The target is a CBM-cenC domain-containing protein from Pseudomonas: MDEVELTEVSEPKPTTPTTPTVPSTLAWNFENGAAGWAGFHGTTRLVALGGNTGTSLESYARLYEGSGASIPLQGKVQGGFGYRLAADVMIGRNATIKGLTYGYLYLEDTSGQGRYLPLGMSGTVGGAWSRLQQDVQIPAGTYRRVELLVLGTRKEQSLYLDNVSFNRL

The starting binder is an antibody Fv: VH: EVKLEESGGGLVQPGRSMKLSCVASGFYYNFANWNWVRQSPEKGLEWIAQIQNQNQNFETYYSDSVKGRFTISRDDSKSSVYLQMKNLRSEDMGIYYCTWSTMPTTNWGQGTSVTVSS VL: DVVMTQTPLSLPVSLGDQASISCRSSQSLLDSRGFNSLHWYLQKPGQSPKLLIHRASYYASGVPDRFSGSGSGTDFTLKISRVEAEDLGVYFCSQDLNNRYTFGGGTKLELK

Here is the predicted structure of the unmutated complex.
């Protein structure tokens, strides 16, 4: 059974501060390096994808289906606010193969209790870019660890990531 | 590679209890949902129970055929899932698989056999 | 309950044939995000089921491109363009749209 329909937990009225204390925008275009993105059960590298003047992040040497890339965001997102993930995603070049990509936000509270919030799912054929986008309400509270993850496809294909943002709504 | 291994099956008399276990090795996604599915010649594949991950507050769901008699539970610290079966009946006989879904994939164990015989 | 009906129950083939297996659901499996909650498994003799295609048309790891899944809503098809010996076994469809999960009755792909 597939868990693509994880219910997003919407908290009742938050107890967090009403005034944001962290930046409202986070964005990565990978033109000046990986910018803190690293492999999640795999390796990453920067690549130029033919005919494109830009640079993308490639997840390769993947250990599991659903490997990908992640970035720590502790201190950069705030509980009790809505956020939007947006990312360009592509899987490897076999155009007969369709694959799914998906996002998660990992949140660990000060007691060490962790949870994953789903950040959407996008389908694409090999070699075609698609847009992964999802709004999420981060539950109220203080988090000692926050990690943004972009994951998928099957392990035999690379996952490519570009033009990522995670912005407060 | 993730591997799932079921255990605890065997021969049991009707009306008695049995507890099945499933352990993951390799990598364990604590955001996965776990299911038990059984297979018999008469009914084919039949979903039995699900326990959801922490984000879903570990909610449980049961097929009507086992509700009230079976209890699914999980222990993420041991990478394990359990099925407590009470008041077993002959129609509960079959091969029991644990399944572990992570987006976008599903893994199945090799199964453990449950025989209910008087 | 969502009833999953597979046809045929048995599909005799020669190696190299094309094969087509149908799965129909008693209600639409299209979710609110536009994905079909329909999955295909192969169970080889003596083994547990293994995922081939999820959400109607997306490939699992290790699945060769001679397999393809299609369909939306209530009618779904799994095709094999050139059957190989390793493809023999029983194919199941399943749905997980709601809290009630159901499986098709299976299609046995076997040598003629």
């Amino acid at each position: 059974m597939d868990e693509v329909e994880l219910t997003e937990v919407s908290e009742p009225k938050p107890t967090t501060p009403t005034t944001p204390t962290v930046p409202s925008t986070l964005a990565w275009n990978f033109e000046n390096g990986a910018a803190g993105w690293a492999g999640f059960h795999g390796t990453t590298r920067l690549v130029a994808l033919g005919g494109n003047t830009g640079t993308s992040l490639e997840s390769y040497a993947r250990l599991y289906e659903g490997s990908g890339a992640s970035i720590p965001l502790q201190g950069k997102v705030q509980g009790g606010f809505g956020y939007r993930l947006a990312a360009d995603v592509m899987i490897g070049r076999n155009a007969t193969i369709k694959g799914l990509t998906y996002g998660y936000l990992y949140l660990e509270d000060t007691s060490g209790q962790g949870r994953y919030l789903p950040l959407g799912m996008s389908g694409t054929v090999g070699g075609a870019w698609s847009r992964l986008q999802q709004d999420v309400q981060i539950p109220a509270g203080t988090y000692r660890r926050v990690e943004l993850l972009v994951l998928g496809t099957r392990k035999e294909q690379s996952l490519y990531l570009d033009n990522v943002s995670f912005n407060r709504l | 590679e993730v591997k799932l291994e079921e255990s605890g099956g065997g021969l049991v008399q009707p009306g008695r209890s049995m507890k099945l276990s499933c352990v993951a090795s390799g990598f364990y996604y604590n955001f996965a949902n776990w299911n038990w599915v059984r297979q018999s010649p008469e009914k084919g594949l039949e979903w039995i129970a699900q326990i959801q991950n922490q984000n879903q507050n570990f909610e449980t769901y049961y097929s009507d055929s086992v509700k009230g008699r079976f209890t699914i539970s999980r222990d993420d610290s041991k990478s394990s899932v359990y099925l407590q079966m009470k008041n077993l009946r002959s129609e509960d006989m079959g091969i029991y698989y644990c399944t572990w879904s992570t987006m976008p994939t599903t893994n199945w164990g090799q199964g453990t056999s449950v025989t209910v015989s008087s | 309950d969502v009833v999953m009906t597979q046809t045929p129950l048995s599909l005799p083939v020669s190696l190299g044939d094309q094969a087509s297996i149908s799965c129909r659901s008693s209600q639409s499996l299209l979710d609110s995000r536009g994905f079909n909650s329909l999955h295909w498994y192969l169970q080889k003799p003596g083994q547990s089921p293994k995922l081939l295609i999820h959400r109607a048309s997306y490939y699992a790891s290790g699945v060769p491109d001679r397999f393809s899944g299609s369909g939306s809503g209530t009618d779904f098809t799994l095709k094999i363009s050139r059957v190989e010996a390793e493809d023999l076994g029983v194919y199941f469809c399943s749905q997980d749209l709601n809290n009630r999960y159901t499986f098709g009755g299976g299609t046995k792909l076997e040598l003629k």

Residues are numbered sequentially along each chain, not by an antibody scheme. Binder residues carry the prefix VH or VL, and all others belong to the target. Every structure and outcome here is a computed prediction, untested by experiment.

The site spans strands bearing Lys98, Leu100, Tyr102, Tyr104, Tyr116 and Met121, and loops bearing His41, Tyr64, Glu65 and Arg154 to Glu156. Each variant is built on the current lead, initially the starting Fv, and compared with it.

The first variant is VH Y29L + VH S101E. VH Tyr29 in CDR-H1 grazes Phe40 and His41, while VH Ser101 in CDR-H3 has no stable target contact. The pair is a far poorer predicted binder and is discarded. The leucine packs against Tyr116 and the glutamate finds no partner. The Fv shifts, and VL Tyr59 loses its backbone hydrogen bond to Lys98. An unpaired charge may be responsible, but the substitutions are not tested separately.

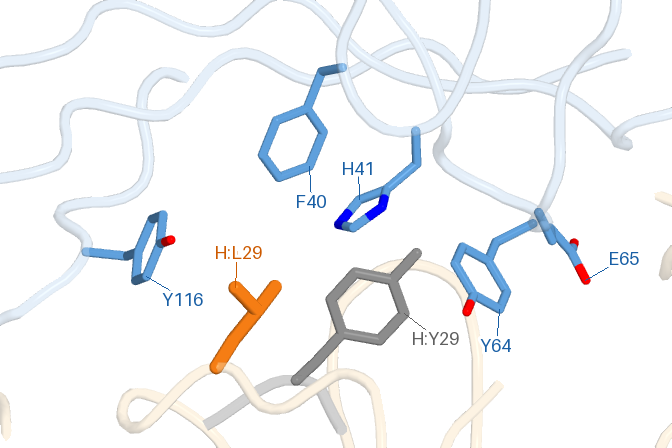
VH Y29L beside Phe40, His41 and Tyr116, with the old side chain gray, the new one orange and target residues blue. Throughout, dashed lines are the polar contacts of just the one model drawn; the discussion ignores those that don't recur across predictions.

VH P104A replaces a CDR-H3 proline that rests on Tyr102. The modelled interface improves, and this variant becomes the current lead. Alanine packs on the same ring, while VH Asn55 loses its hydrogen bond to the Tyr116 backbone. The contacts do not explain the gain; removing proline's constraint may let the loop settle more comfortably.

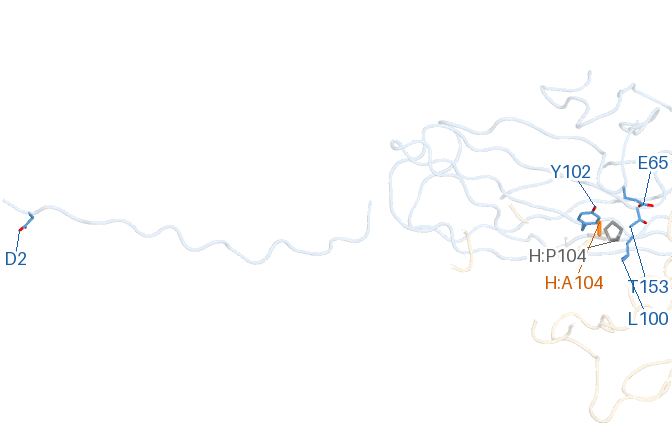
VH P104A with Glu65, Leu100 and Tyr102.

In VH N30G + VL S57E, the CDR-H1 asparagine has no persistent contact, and the CDR-L2 serine packs against Lys98 and hydrogen-bonds to it. The variant comes out ahead in the prediction, and both substitutions are carried forward. The glutamate forms a salt bridge with Lys98, and the glycine brushes Tyr116. Nearby, VH Phe27 gains a backbone hydrogen bond to Tyr64, and VH Phe31 reaches Leu151. Charge pairing, a more flexible CDR-H1, or both could account for the gain.

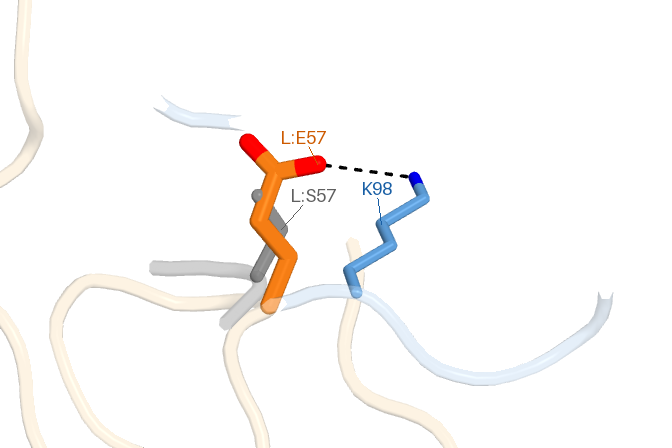
VL S57E with Lys98.

VH Q54T shortens a CDR-H2 glutamine that hydrogen-bonds to Gln113 and packs against it and Arg115. Predicted binding is essentially unchanged, so the current lead stays. Threonine only skims Gln113 and Gly114, suggesting that the glutamine's contacts contribute little.

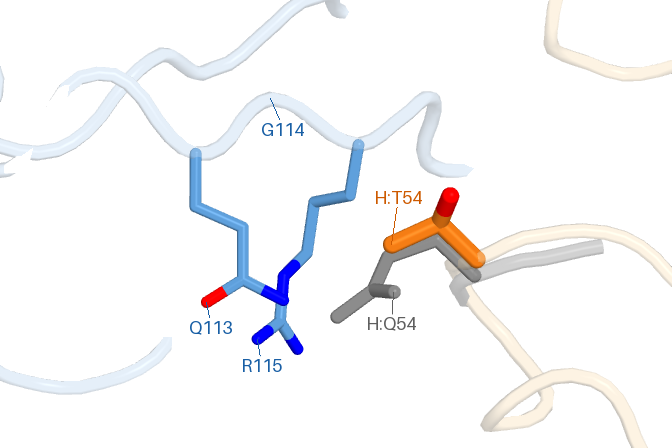
VH Q54T with Gln113, Gly114 and Arg115.

VH F31H + VL S61R alters a phenylalanine lying against Tyr104, Tyr116 and Leu151, and a CDR-L2 serine that hydrogen-bonds to Glu156 and the Lys155 backbone. The modelled interface deteriorates, and neither substitution is kept. The Fv moves, and histidine leaves Tyr104 and Leu151 to pack on Arg115 and Tyr116, bonding to the latter's backbone. Arginine trades the serine's bonds for packing on Glu65. A polar ring may suit the hydrophobic patch poorly, or the positive charge may be unwelcome near Arg154 and Lys155.

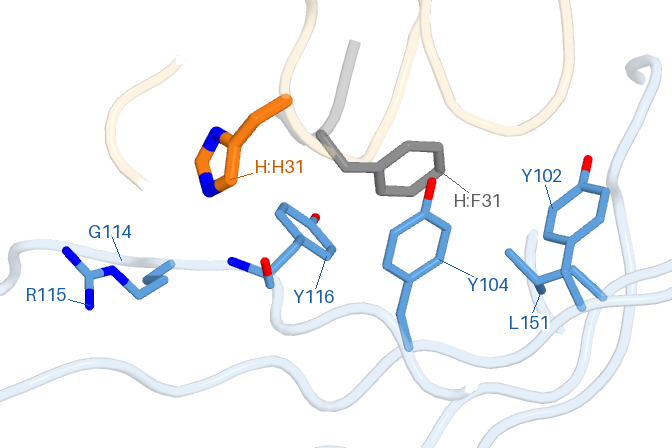
VH F31H with Tyr104, Arg115, Tyr116 and Leu151.

VH Q54L + VL R33Q changes the glutamine beside Gln113 and Arg115, and a CDR-L1 arginine in marginal contact with Met121. The variant is level by the score and is set aside. Leucine keeps the packing without the hydrogen bond, again implying that this bond is dispensable. The new VL glutamine only grazes Gly120 and Met121.

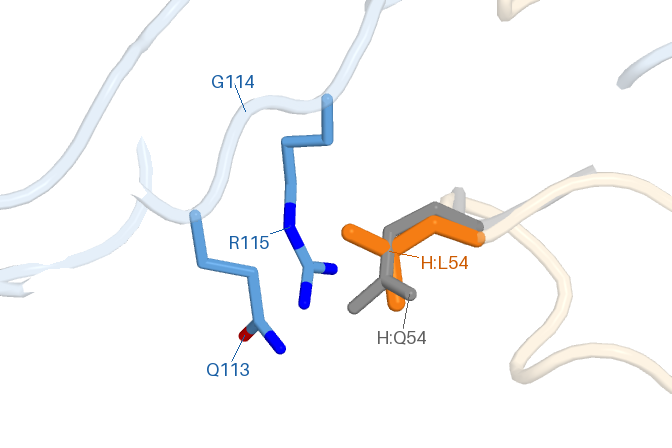
VH Q54L with Gln113, Gly114 and Arg115.

VH F31I + VL S61N returns to the phenylalanine on the Tyr104 patch and the serine bonded to Lys155 and Glu156. The prediction hardly moves, and the current lead stands. Isoleucine holds Tyr104 and Tyr116, though not Leu151, and asparagine retains the bond to the Lys155 backbone. Compared with histidine and arginine, this pair preserves hydrophobicity at one position and neutrality at the other, which may explain why it is tolerated.

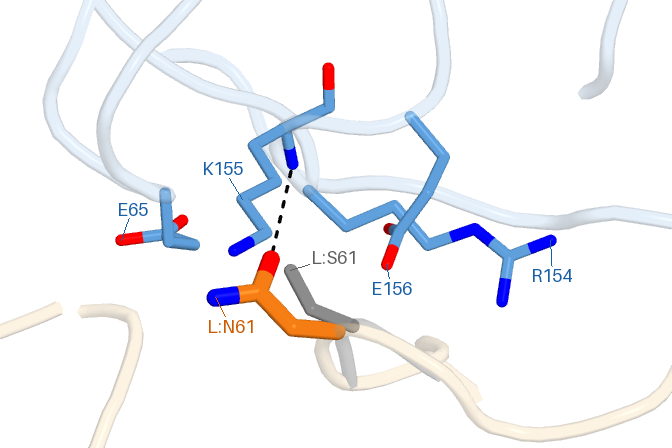
VL S61N with Arg154, Lys155 and Glu156.

In VH N55K + VL Y59Q, the CDR-H2 asparagine rests on Tyr116. The CDR-L2 tyrosine packs against Ile97, Lys98 and Arg154, and pairs its backbone with that of Lys98. This variant is far inferior by the score and is dropped. Lysine moves to Leu117 and Pro118. Glutamine keeps the backbone pairing and Ile97 contact, and adds hydrogen bonds to the Thr96 and Lys98 backbones, but loses the packing on Lys98 and Arg154. Polar bonds may be a poor substitute for a ring against these long side chains, although the lysine could also be costly.

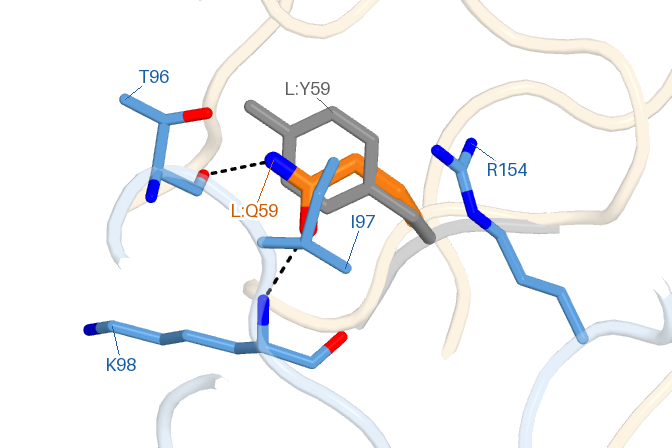
VL Y59Q with Thr96, Ile97, Lys98 and Arg154.

VH N55H changes the asparagine on Tyr116 alone. It is an equivalent predicted binder and is not adopted. Histidine packs on Leu117 and Pro118, as lysine did, so that relocation seems harmless in itself. The preceding loss more probably reflects VL Y59Q or the lysine's charge.

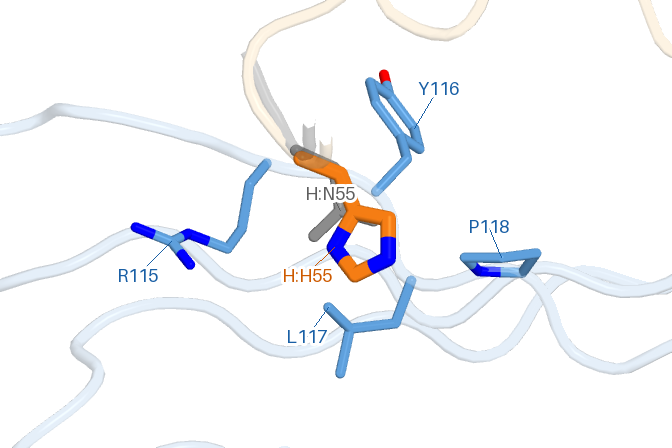
VH N55H with Tyr116, Leu117 and Pro118.

VL S61V removes the hydroxyl of the serine bonded to Lys155 and Glu156. The modelled interface holds steady, leaving the current lead in place. Valine gives up those bonds and packs against Arg154, so this position apparently need not be polar.

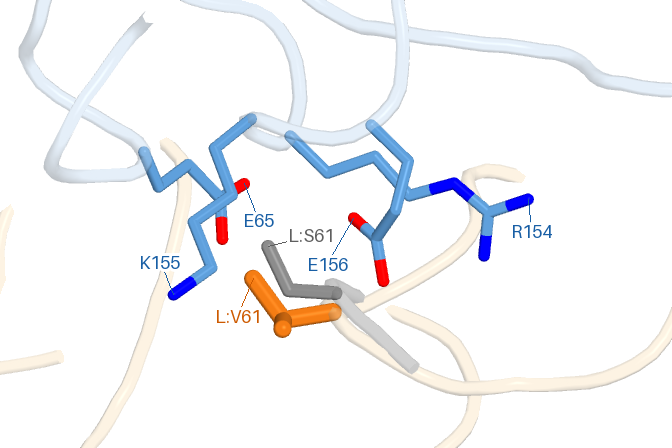
VL S61V with Arg154, Lys155 and Glu156.

VH G26D adds a charge at a CDR-H1 glycine in slight contact with Tyr64. The variant draws level in the prediction and is not kept. Aspartate is equally peripheral, and VH Phe27 loses its backbone bond to Tyr64 at no evident cost.

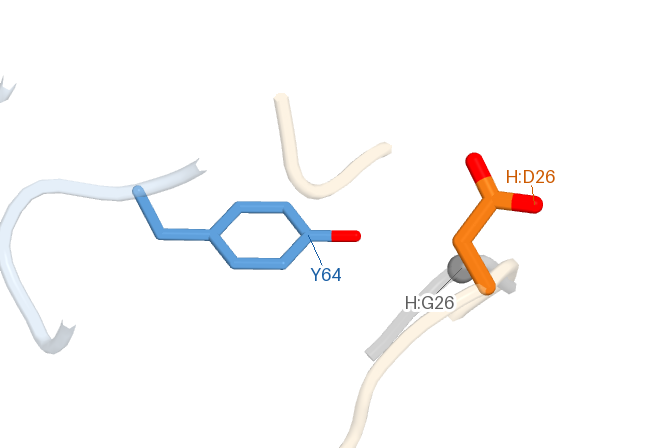
VH G26D with Tyr64.

VL R33L replaces the arginine at the fringe of Met121. Predicted binding is again similar, and the arginine stays. Leucine merely brushes Met121 and Gln134, probably lying too far out for its hydrophobicity to help.

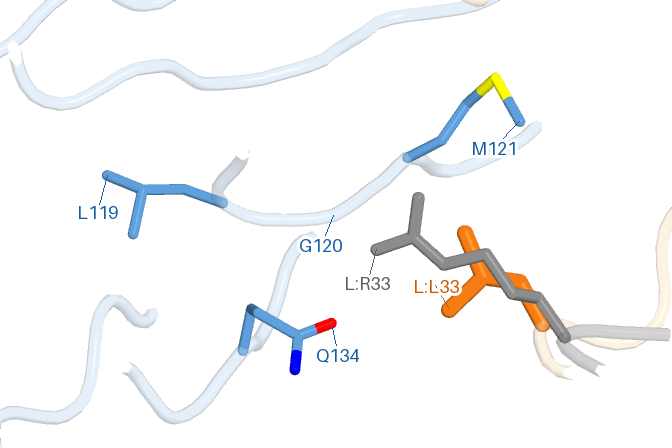
VL R33L with Met121 and Gln134.

VH F27Y + VH Y29V alters two CDR-H1 rings. In the current lead, VH Phe27 packs on Phe40, His41 and Tyr64, while VH Tyr29 packs on Phe40 and Gly66 and bonds to the Gly66 backbone. The pair is comparable by the score and is not retained. Valine makes little contact, but the new tyrosine keeps His41 and Tyr64 and takes over the Gly66 interactions, so one substitution may offset the other.

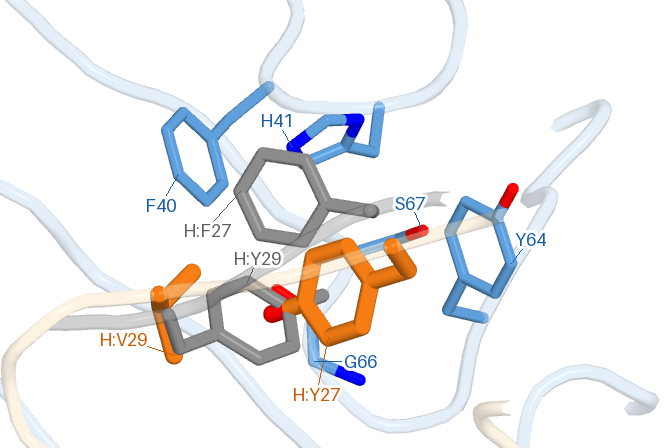
VH F27Y + VH Y29V with Phe40, His41, Tyr64 and Gly66.

VL H54L + VL E57Y changes a framework histidine that grazes Leu100 and the glutamate paired with Lys98. The modelled interface neither improves nor deteriorates, and the current lead remains. Leucine packs on Leu100, whereas tyrosine loses the salt bridge and scarcely meets Lys98. Either the added packing compensates, or the salt bridge matters less than it appears to.

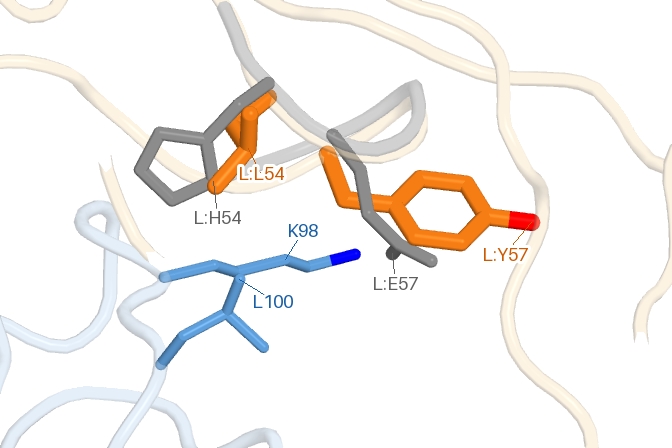
VL H54L + VL E57Y with Lys98 and Leu100.

The best design carries VH N30G + VH P104A + VL S57E and is a far better predicted binder than the starting Fv, with a confidently modelled interface: VH: EVKLEESGGGLVQPGRSMKLSCVASGFYYGFANWNWVRQSPEKGLEWIAQIQNQNQNFETYYSDSVKGRFTISRDDSKSSVYLQMKNLRSEDMGIYYCTWSTMATTNWGQGTSVTVSS VL: DVVMTQTPLSLPVSLGDQASISCRSSQSLLDSRGFNSLHWYLQKPGQSPKLLIHRAEYYASGVPDRFSGSGSGTDFTLKISRVEAEDLGVYFCSQDLNNRYTFGGGTKLELK

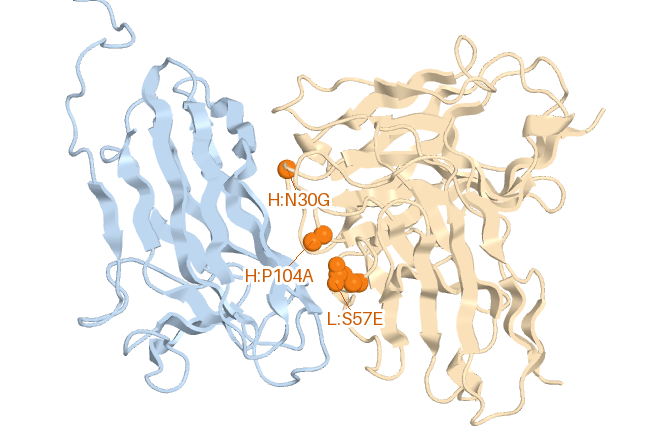
The whole final complex, with the target pale blue, the binder pale orange and side chains that differ from the start as orange spheres.

For this target, the predictions favor aromatic and hydrophobic packing across the strands, supported by backbone hydrogen bonds from CDR-L2 and the adjoining framework to Lys98, Arg154 and Glu156. VL Tyr59 appears worth preserving against Ile97, Lys98 and Arg154. VL Phe35, VL Arg55 and VL Tyr58 cover Leu100, and VH Met103 covers Tyr102 and Tyr104, though none of these is varied. VH position 31 suits a hydrophobic side chain, and both rings tried at VH position 27 lie against His41 and Tyr64.

Alanine is favored over proline at VH position 104, the only gain traced to a single substitution. Glycine at VH position 30 and glutamate at VL position 57 are favored as a pair. VH positions 26, 54 and 55 and VL positions 33 and 61 tolerate some variety without predicted benefit. The changes to avoid, each implicated only within a pair, are polar replacements for VH Phe31 or VL Tyr59, leucine at VH position 29, and new charges at VH positions 55 and 101 or VL position 61.